The target was an EthD domain-containing protein.

Target sequence: MLKMTMLVRRLPSLDHDEFDRYWREAHGPLVTRLALPLRIRRYVQTTVDAGDPVQDALRQARGTLAVDFDGLGELWWDSLDDYRAVRSTPEGLAAVAEVTADERRFVDLSRSCLWFGIERPMIG

Starting minibinder sequence: NFSGMSRAEKETLLDILAEALIDLFEERLELKDSGGDEDAIERVENMIEEVAKAYAELIRELEKEQ

Predicted complex (target, then binder):
Amino acid sequence: MLKMTMLVRRLPSLDHDEFDRYWREAHGPLVTRLALPLRIRRYVQTTVDAGDPVQDALRQARGTLAVDFDGLGELWWDSLDDYRAVRSTPEGLAAVAEVTADERRFVDLSRSCLWFGIERPMIG
Amino acid sequence: NFSGMSRAEKETLLDILAEALIDLFEERLELKDSGGDEDAIERVENMIEEVAKAYAELIRELEKEQ
């Protein structure tokens, strides 16, 4: 399967709770309703829990950087060909445009990034 | 409508149509958020349909050109 991961930073005008609520309650349901024309097989939102003392202790013990983003969006397609096929129909194109327009309501795209990946299941 | 355009011109037109489609959905969101005029929303939805059809037709043209 093809996986797309997006590292998400919120618009400067939103606090984290406003960002999380819009993502969960507006954007998530929109993507879910459009999953068929978008050919999305799985969609997962992961927010950053910045206040967990176990996480802070782990970060210090491992010597990793502090998190400086707001969340990860993860989406799966059967293949790159399936991803590209979305753009071959008016319904798929409209779905892409609608999701993109909504994304601009809460995501700072100029400070976010995305990439395609292939999962390597090591456990499970 | 696409006859006489180079491949590069068609690819530029794809980008223009894609951005126009996003702009139309942004306008639709704004109209709905403001408790918007149903006639204005319908006009935007009709334009969305037409732009999406034009994009799909242009994709088919580019695929034929290989």

All structures and binding effects described here were predicted computationally, and none was measured.

When the binder acquired R60L, the complex was predicted to be far less stable. Arg60, on binder helix 2, had only grazed target Ser88, yet with leucine the binder could not be placed reliably. So light a contact did not explain so large a loss. The starting sequence remained the template for further mutations.

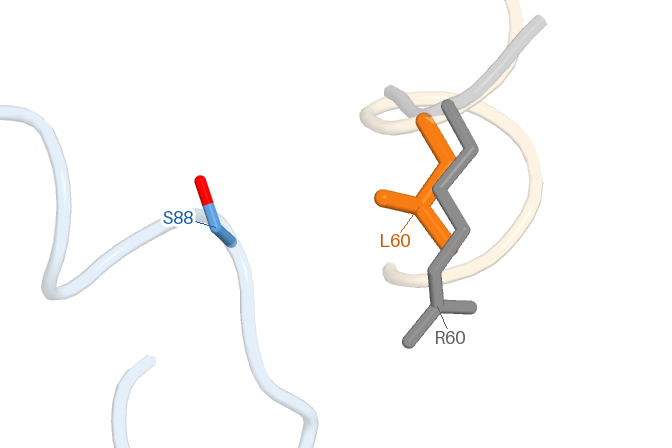
R60L near target Ser88, with the old side chain in gray, the new one in orange and target residues in blue. Dashes in these pictures mark polar contacts in a single prediction; the text counts only contacts that most of the models share.

Grafting F25N onto the template greatly loosened its modelled grip. Phe25, on binder helix 1, had lain against target Ala94, Ala97 and Glu98, and the mutant had no well-defined binding mode. A small polar amide was probably a poor cover for this alanine-rich surface.

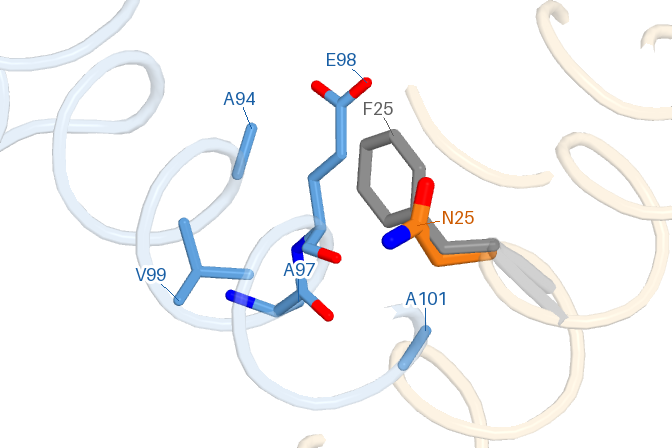
F25N with target Ala94, Ala97, Glu98, Val99 and Ala101.

With A18L/K53E, predicted recognition of the target improved, and this design became the template. On binder helix 1, Leu18 brushed target Leu93, whereas alanine had made no lasting contact. On helix 2, Glu53 rested against target Pro90, which lysine had only skimmed. Binder Arg28 also gained a salt bridge to target Glu98. Closer packing may have helped, but neither mutation was tested alone.

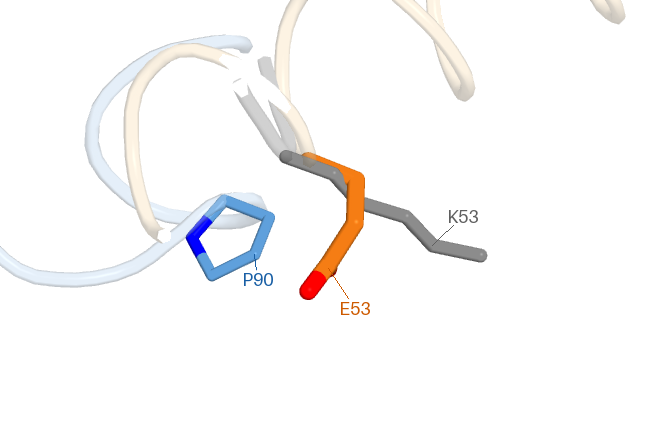
K53E beside target Pro90.

Once the binder carried L21K, the computed complex was much less stable. Leu21 of helix 1 had packed against target Leu93 and Ala97. The mutant docked differently, with Lys21 forming a salt bridge to target Glu18, which suggested that the original nonpolar patch could not accommodate a long, charged side chain.

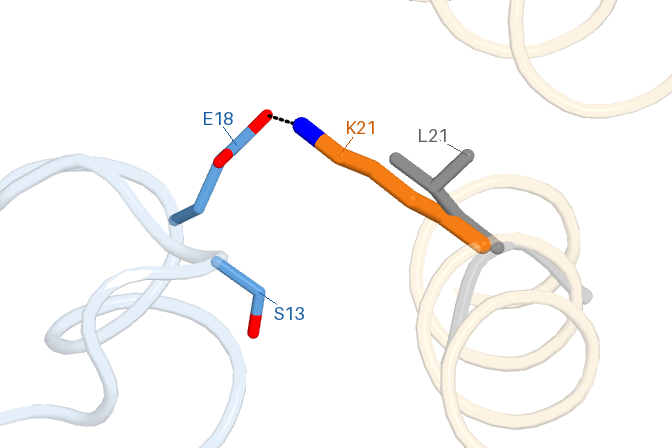
L21K with target Ser13 and Glu18.

Adding I59F to the template tightened its predicted grip, and the mutation was carried forward. Ile59 of binder helix 2 had contacted target Ser88, while phenylalanine reached Arg87 as well. Binder Arg60 now packed against target Ser88 and hydrogen-bonded to its backbone, and binder Glu63 formed a salt bridge with target Arg84. The broader ring apparently helped seat this end of the helix.

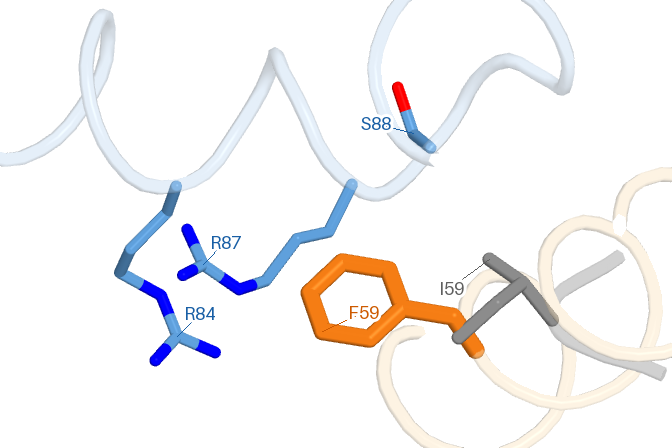
I59F with target Arg84, Arg87 and Ser88.

When L21Y/E63Y was introduced, modelled recognition deteriorated sharply. In the template, Leu21 sat against target Leu93 and Ala97, and Glu63 paired with target Arg84; the double mutant gave no dependable bound arrangement. Crowding at position 21 and loss of the charge at 63 were both plausible causes, which this design could not separate.

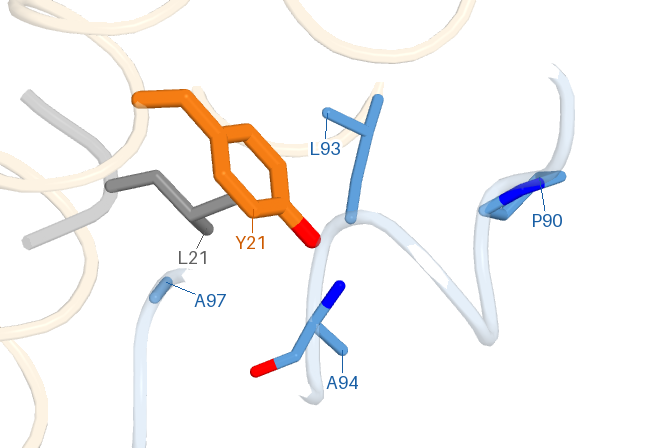
L21Y with target Pro90, Leu93, Ala94 and Ala97.

Giving the binder L21F made the predicted complex far less stable. The docking in which Leu21 had met target Leu93 and Ala97 gave way to an uncertain placement. Because phenylalanine is also hydrophobic, the bulk or rigidity of the ring was the likely problem.

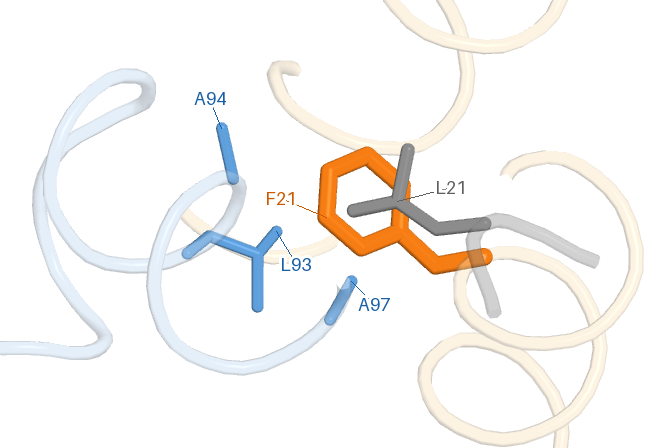
L21F with target Leu93, Ala94 and Ala97.

Placing Y55V on the template loosened its expected hold. Valine, like the tyrosine it replaced on helix 2, contacted target Leu93. However, binder Leu21 and Arg60 lost their packing against target Leu93 and Ser88, respectively, and binder Glu63 lost its salt bridge to target Arg84. The large ring may therefore have supported the seating of both helices.

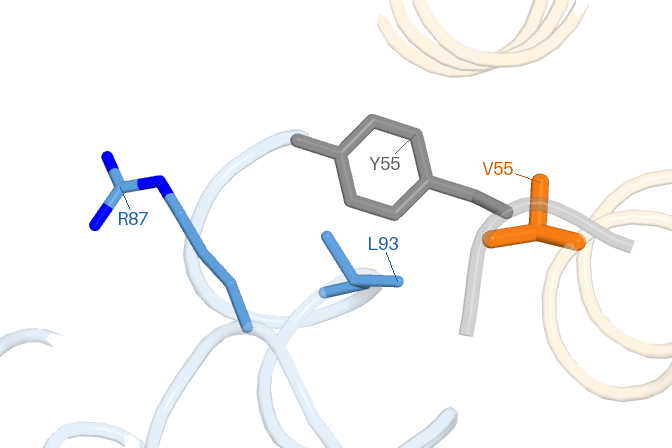
Y55V with target Arg87 and Leu93.

After E19K/L21M, computed recognition deteriorated. Glu19 of binder helix 1 had formed a salt bridge with target Arg104, whereas lysine, sharing the arginine's charge, found no stable partner. Binder Met21 kept leucine's contacts with target Leu93 and Ala97 and added Ala94, while binder Arg60 stopped packing against target Ser88. The charge reversal was a likely contributor, although it was not isolated.

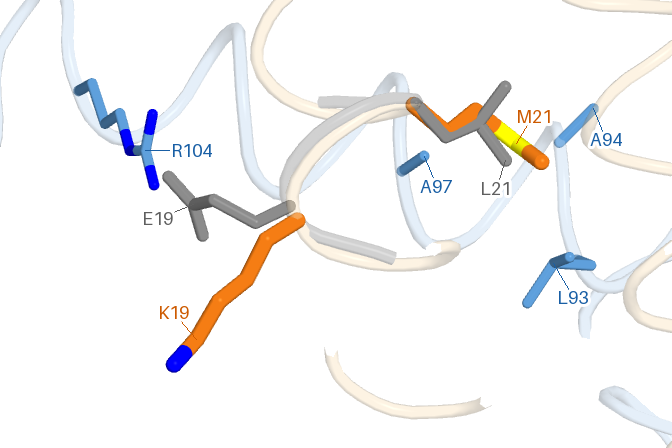
E19K/L21M with target Leu93, Ala94, Ala97 and Arg104.

With E26Y/E53D in the binder, the complex was expected to be far less stable. Glu26 of helix 1 had rested on target Ala101 and paired with target Arg104, while binder Glu53 touched target Pro90 only lightly in this template. No convincing docking emerged for the mutant. Trading a salt bridge for a bulky neutral ring may have mattered, but the shorter acid at 53 could also have contributed.

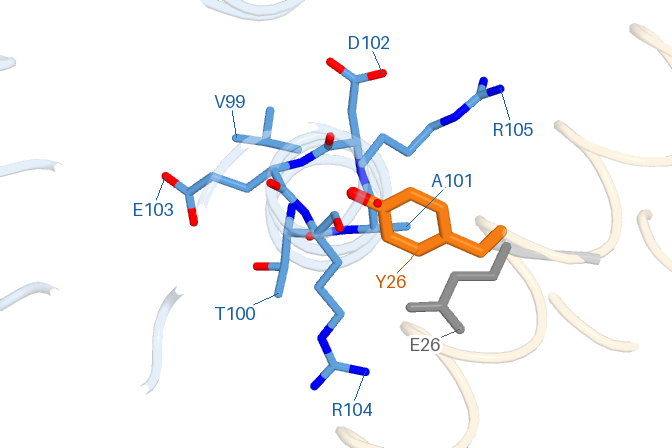
E26Y with the target stretch from Val99 to Arg105.

Grafting Y55M onto the template weakened its predicted grip. Methionine preserved the contact with target Leu93, but binder Leu21 shifted from target Leu93 to Ala94, binder Phe25 left target Ala94, and binder Ala52 left target Pro90. A flexible chain seemed unable to brace the interface as the tyrosine ring had.

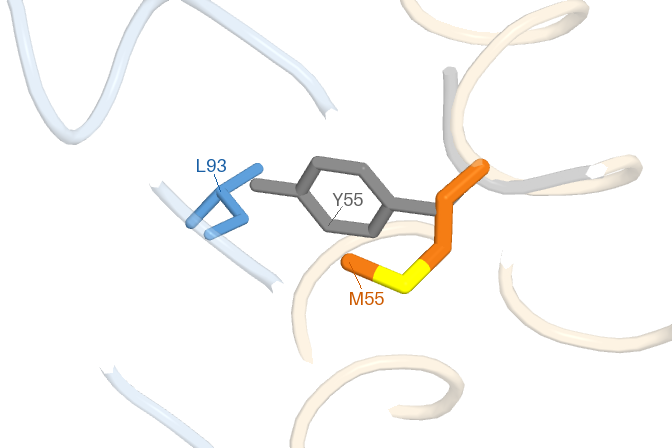
Y55M beside target Leu93.

When E26D was made, modelled recognition declined. Glutamate had packed against target Ala101 and formed a salt bridge with Arg104, whereas aspartate scarcely reached either. New contacts from binder Tyr55 to target Arg87 and from binder Phe59 to target Arg84 did not compensate. Since the charge was unchanged, side-chain length appeared to matter here.

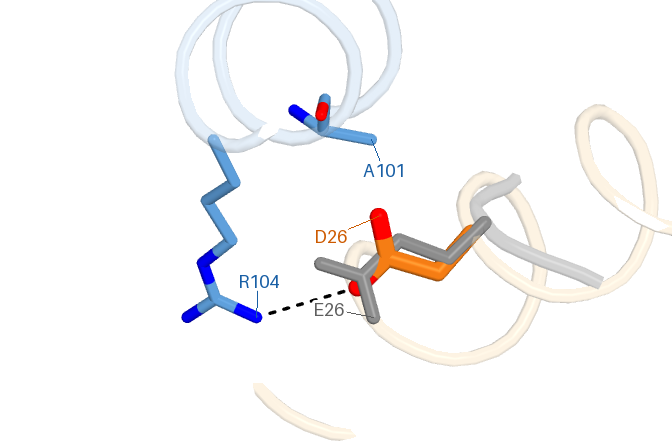
E26D with target Ala101 and Arg104.

A binder bearing A52G formed a less stable complex in the prediction. Ala52 of helix 2 had sat against target Pro90, and glycine made only glancing contact with target Pro90 and Leu93. Removing the methyl group probably cost packing against the proline ring, and glycine may also have made the helix less stable.

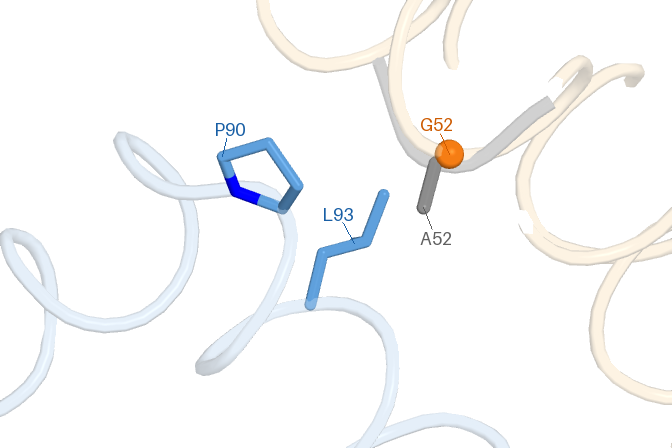
A52G with target Pro90 and Leu93.

Introducing F25V into the template loosened its computed hold. Valine retained target Ala97 and Glu98 but exchanged Ala94 for Ala101, with which binder Leu29 lost contact. On helix 2, binder Tyr55, Ala56 and Phe59 gained contacts with target Arg87, Ser88 and Arg84, respectively. These seemingly could not replace the broad coverage of the phenyl ring.

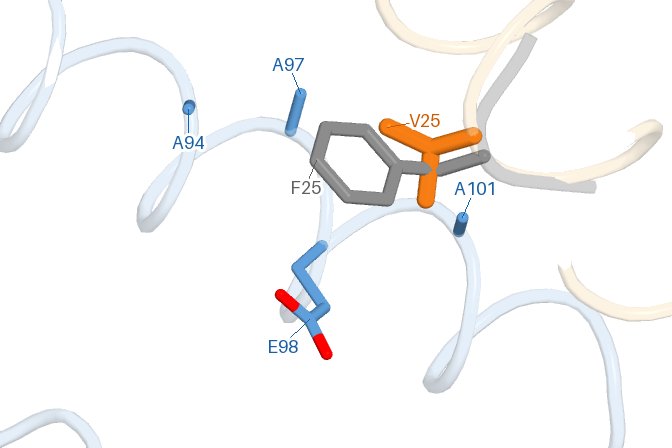
F25V with target Ala94, Ala97, Glu98 and Ala101.

With E19L, recognition was predicted to deteriorate. The salt bridge from binder Glu19 to target Arg104 was reduced to a faint touch by leucine. No other contact changed, which pointed to the charge pairing as the useful feature of this position.

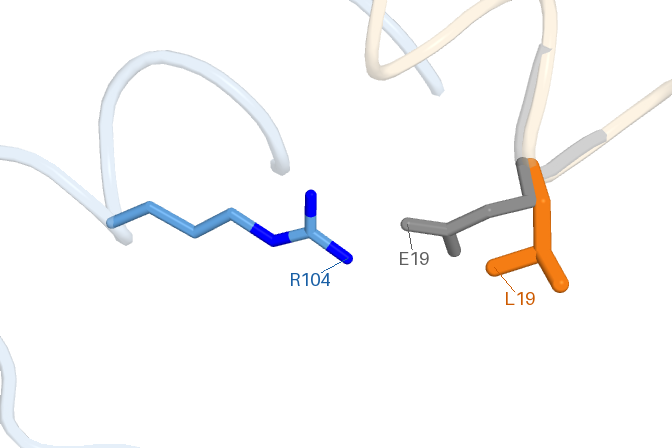
E19L beside target Arg104.

When the binder acquired Y55I, the modelled complex became far less stable. Isoleucine hardly reached target Leu93, against which tyrosine had packed. Contacts along helix 1 also shifted: binder Leu18 settled onto target Leu93 and Ala97, binder Leu21 moved from target Leu93 to Ala94, and binder Ile22 and Phe25 lost target Arg104 and Ala94, respectively. As with valine and methionine, an aliphatic side chain appeared unable to supply tyrosine's support.

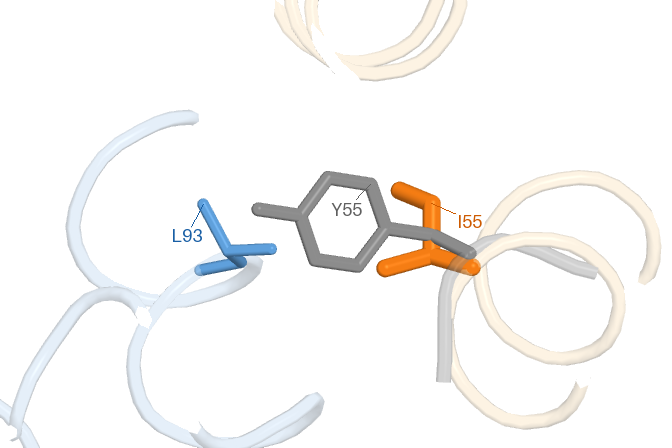
Y55I beside target Leu93.

Adding F25W/L29E to the template greatly weakened its predicted grip. Trp25 kept phenylalanine's packing against target Glu98 and Ala97, and met target Ala94 through a backbone hydrogen bond instead. Leu29 of binder helix 1 had lain against target Ala101 and Arg105, but glutamate only grazed the arginine and formed no salt bridge. Binder Tyr55 and Phe59 gained target Arg87 and Arg84, respectively. Lost nonpolar packing at 29, an oversized ring at 25, or both could have outweighed the new contacts.

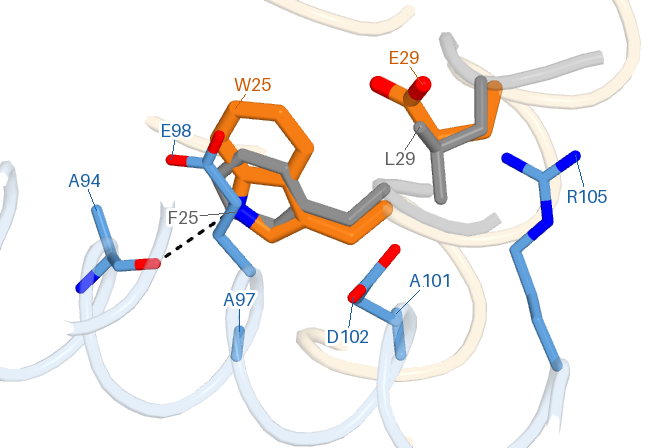
F25W/L29E with target Ala94, Ala97, Glu98, Ala101, Asp102 and Arg105.

Once L21A was made, computed recognition improved, and this design became the template. Alanine only brushed target Leu93 and Ala97, where leucine had packed, while binder Tyr55 gained target Arg87 and binder Phe59 gained target Arg84. Those gains had also appeared in poorer designs, so they were not a sufficient explanation. A small residue may have let the helices settle without sacrificing key contacts, consistent with the poor showing of designs carrying lysine, methionine or an aromatic residue here.

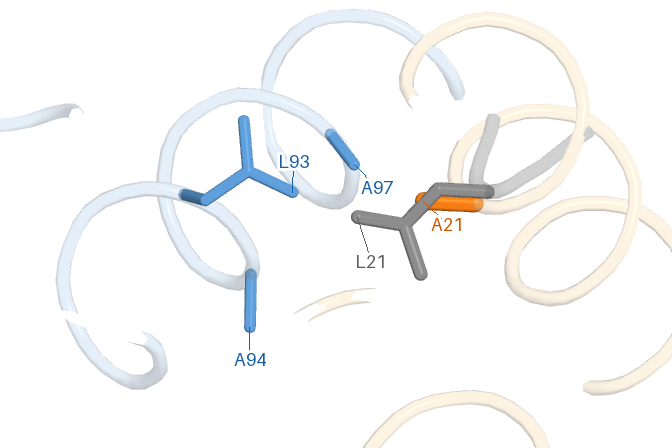
L21A with target Leu93, Ala94 and Ala97.

With E19F/I22H in the binder, the predicted complex was far less stable. Phe19 lost glutamate's salt bridge to target Arg104 and made no persistent contact. Ile22 of binder helix 1 had nestled among target Ala97, Thr100, Ala101 and Arg104; histidine kept all but Ala101 and added a hydrogen bond to Thr100. Binder Glu26 also lost target Ala101. The new bond apparently did not offset the lost charge pairing and packing, though the share of each mutation remained unresolved.

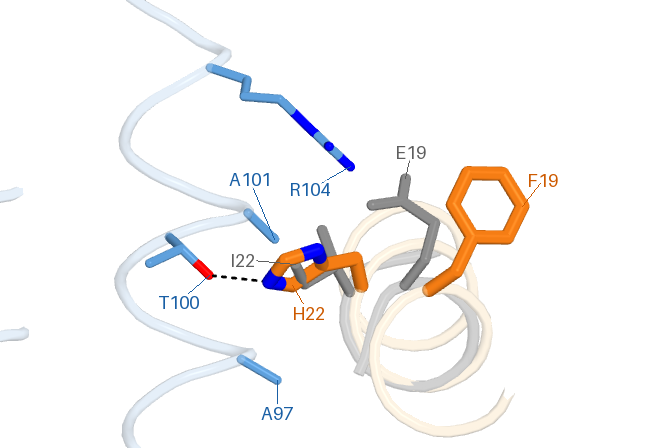
E19F/I22H with target Ala97, Thr100, Ala101 and Arg104.

The best design overall carried A18L/L21A/K53E/I59F. It was predicted to bind far better than the starting minibinder, and its interface was modelled with confidence.

Final sequence: NFSGMSRAEKETLLDILLEAAIDLFEERLELKDSGGDEDAIERVENMIEEVAEAYAELFRELEKEQ

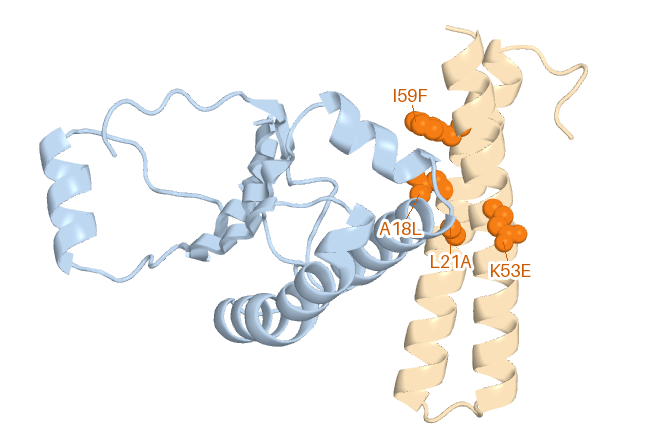
The final complex, with the target in pale blue, the binder in pale orange and the side chains that differ from the start as orange spheres.

Taken together, the predictions favored a binder that covered the target's largely helical surface from Arg84 to Arg105 with nonpolar side chains and met the arginines at either end with acids. On binder helix 1, they favored Ile22, Phe25 and Leu29 over target Ala94, Ala97 and Ala101, although only position 25 among these was tested alone. Binder Glu19 and the full-length acid Glu26 paired with target Arg104, and binder Asp33, which was never varied, paired with target Arg105. Binder position 21 did best as a small alanine.

On binder helix 2, the preferred arrangement placed Ala52, Glu53 and Ala56 around target Pro90, aromatic Tyr55 against target Arg87 and Leu93, and aromatic Phe59 across target Arg84, Arg87 and Ser88. Binder Arg60 hydrogen-bonded to the backbone of target Ser88, and binder Glu63 paired with target Arg84. Within the binder, the predictions disfavored bulk or positive charge at 21, removing the acid at 19 or shortening it at 26, smaller nonaromatic residues at 25 or 55, glycine at 52 and leucine at 60. Designs that gained a hydrogen bond while giving up established packing were also predicted to bind much less well.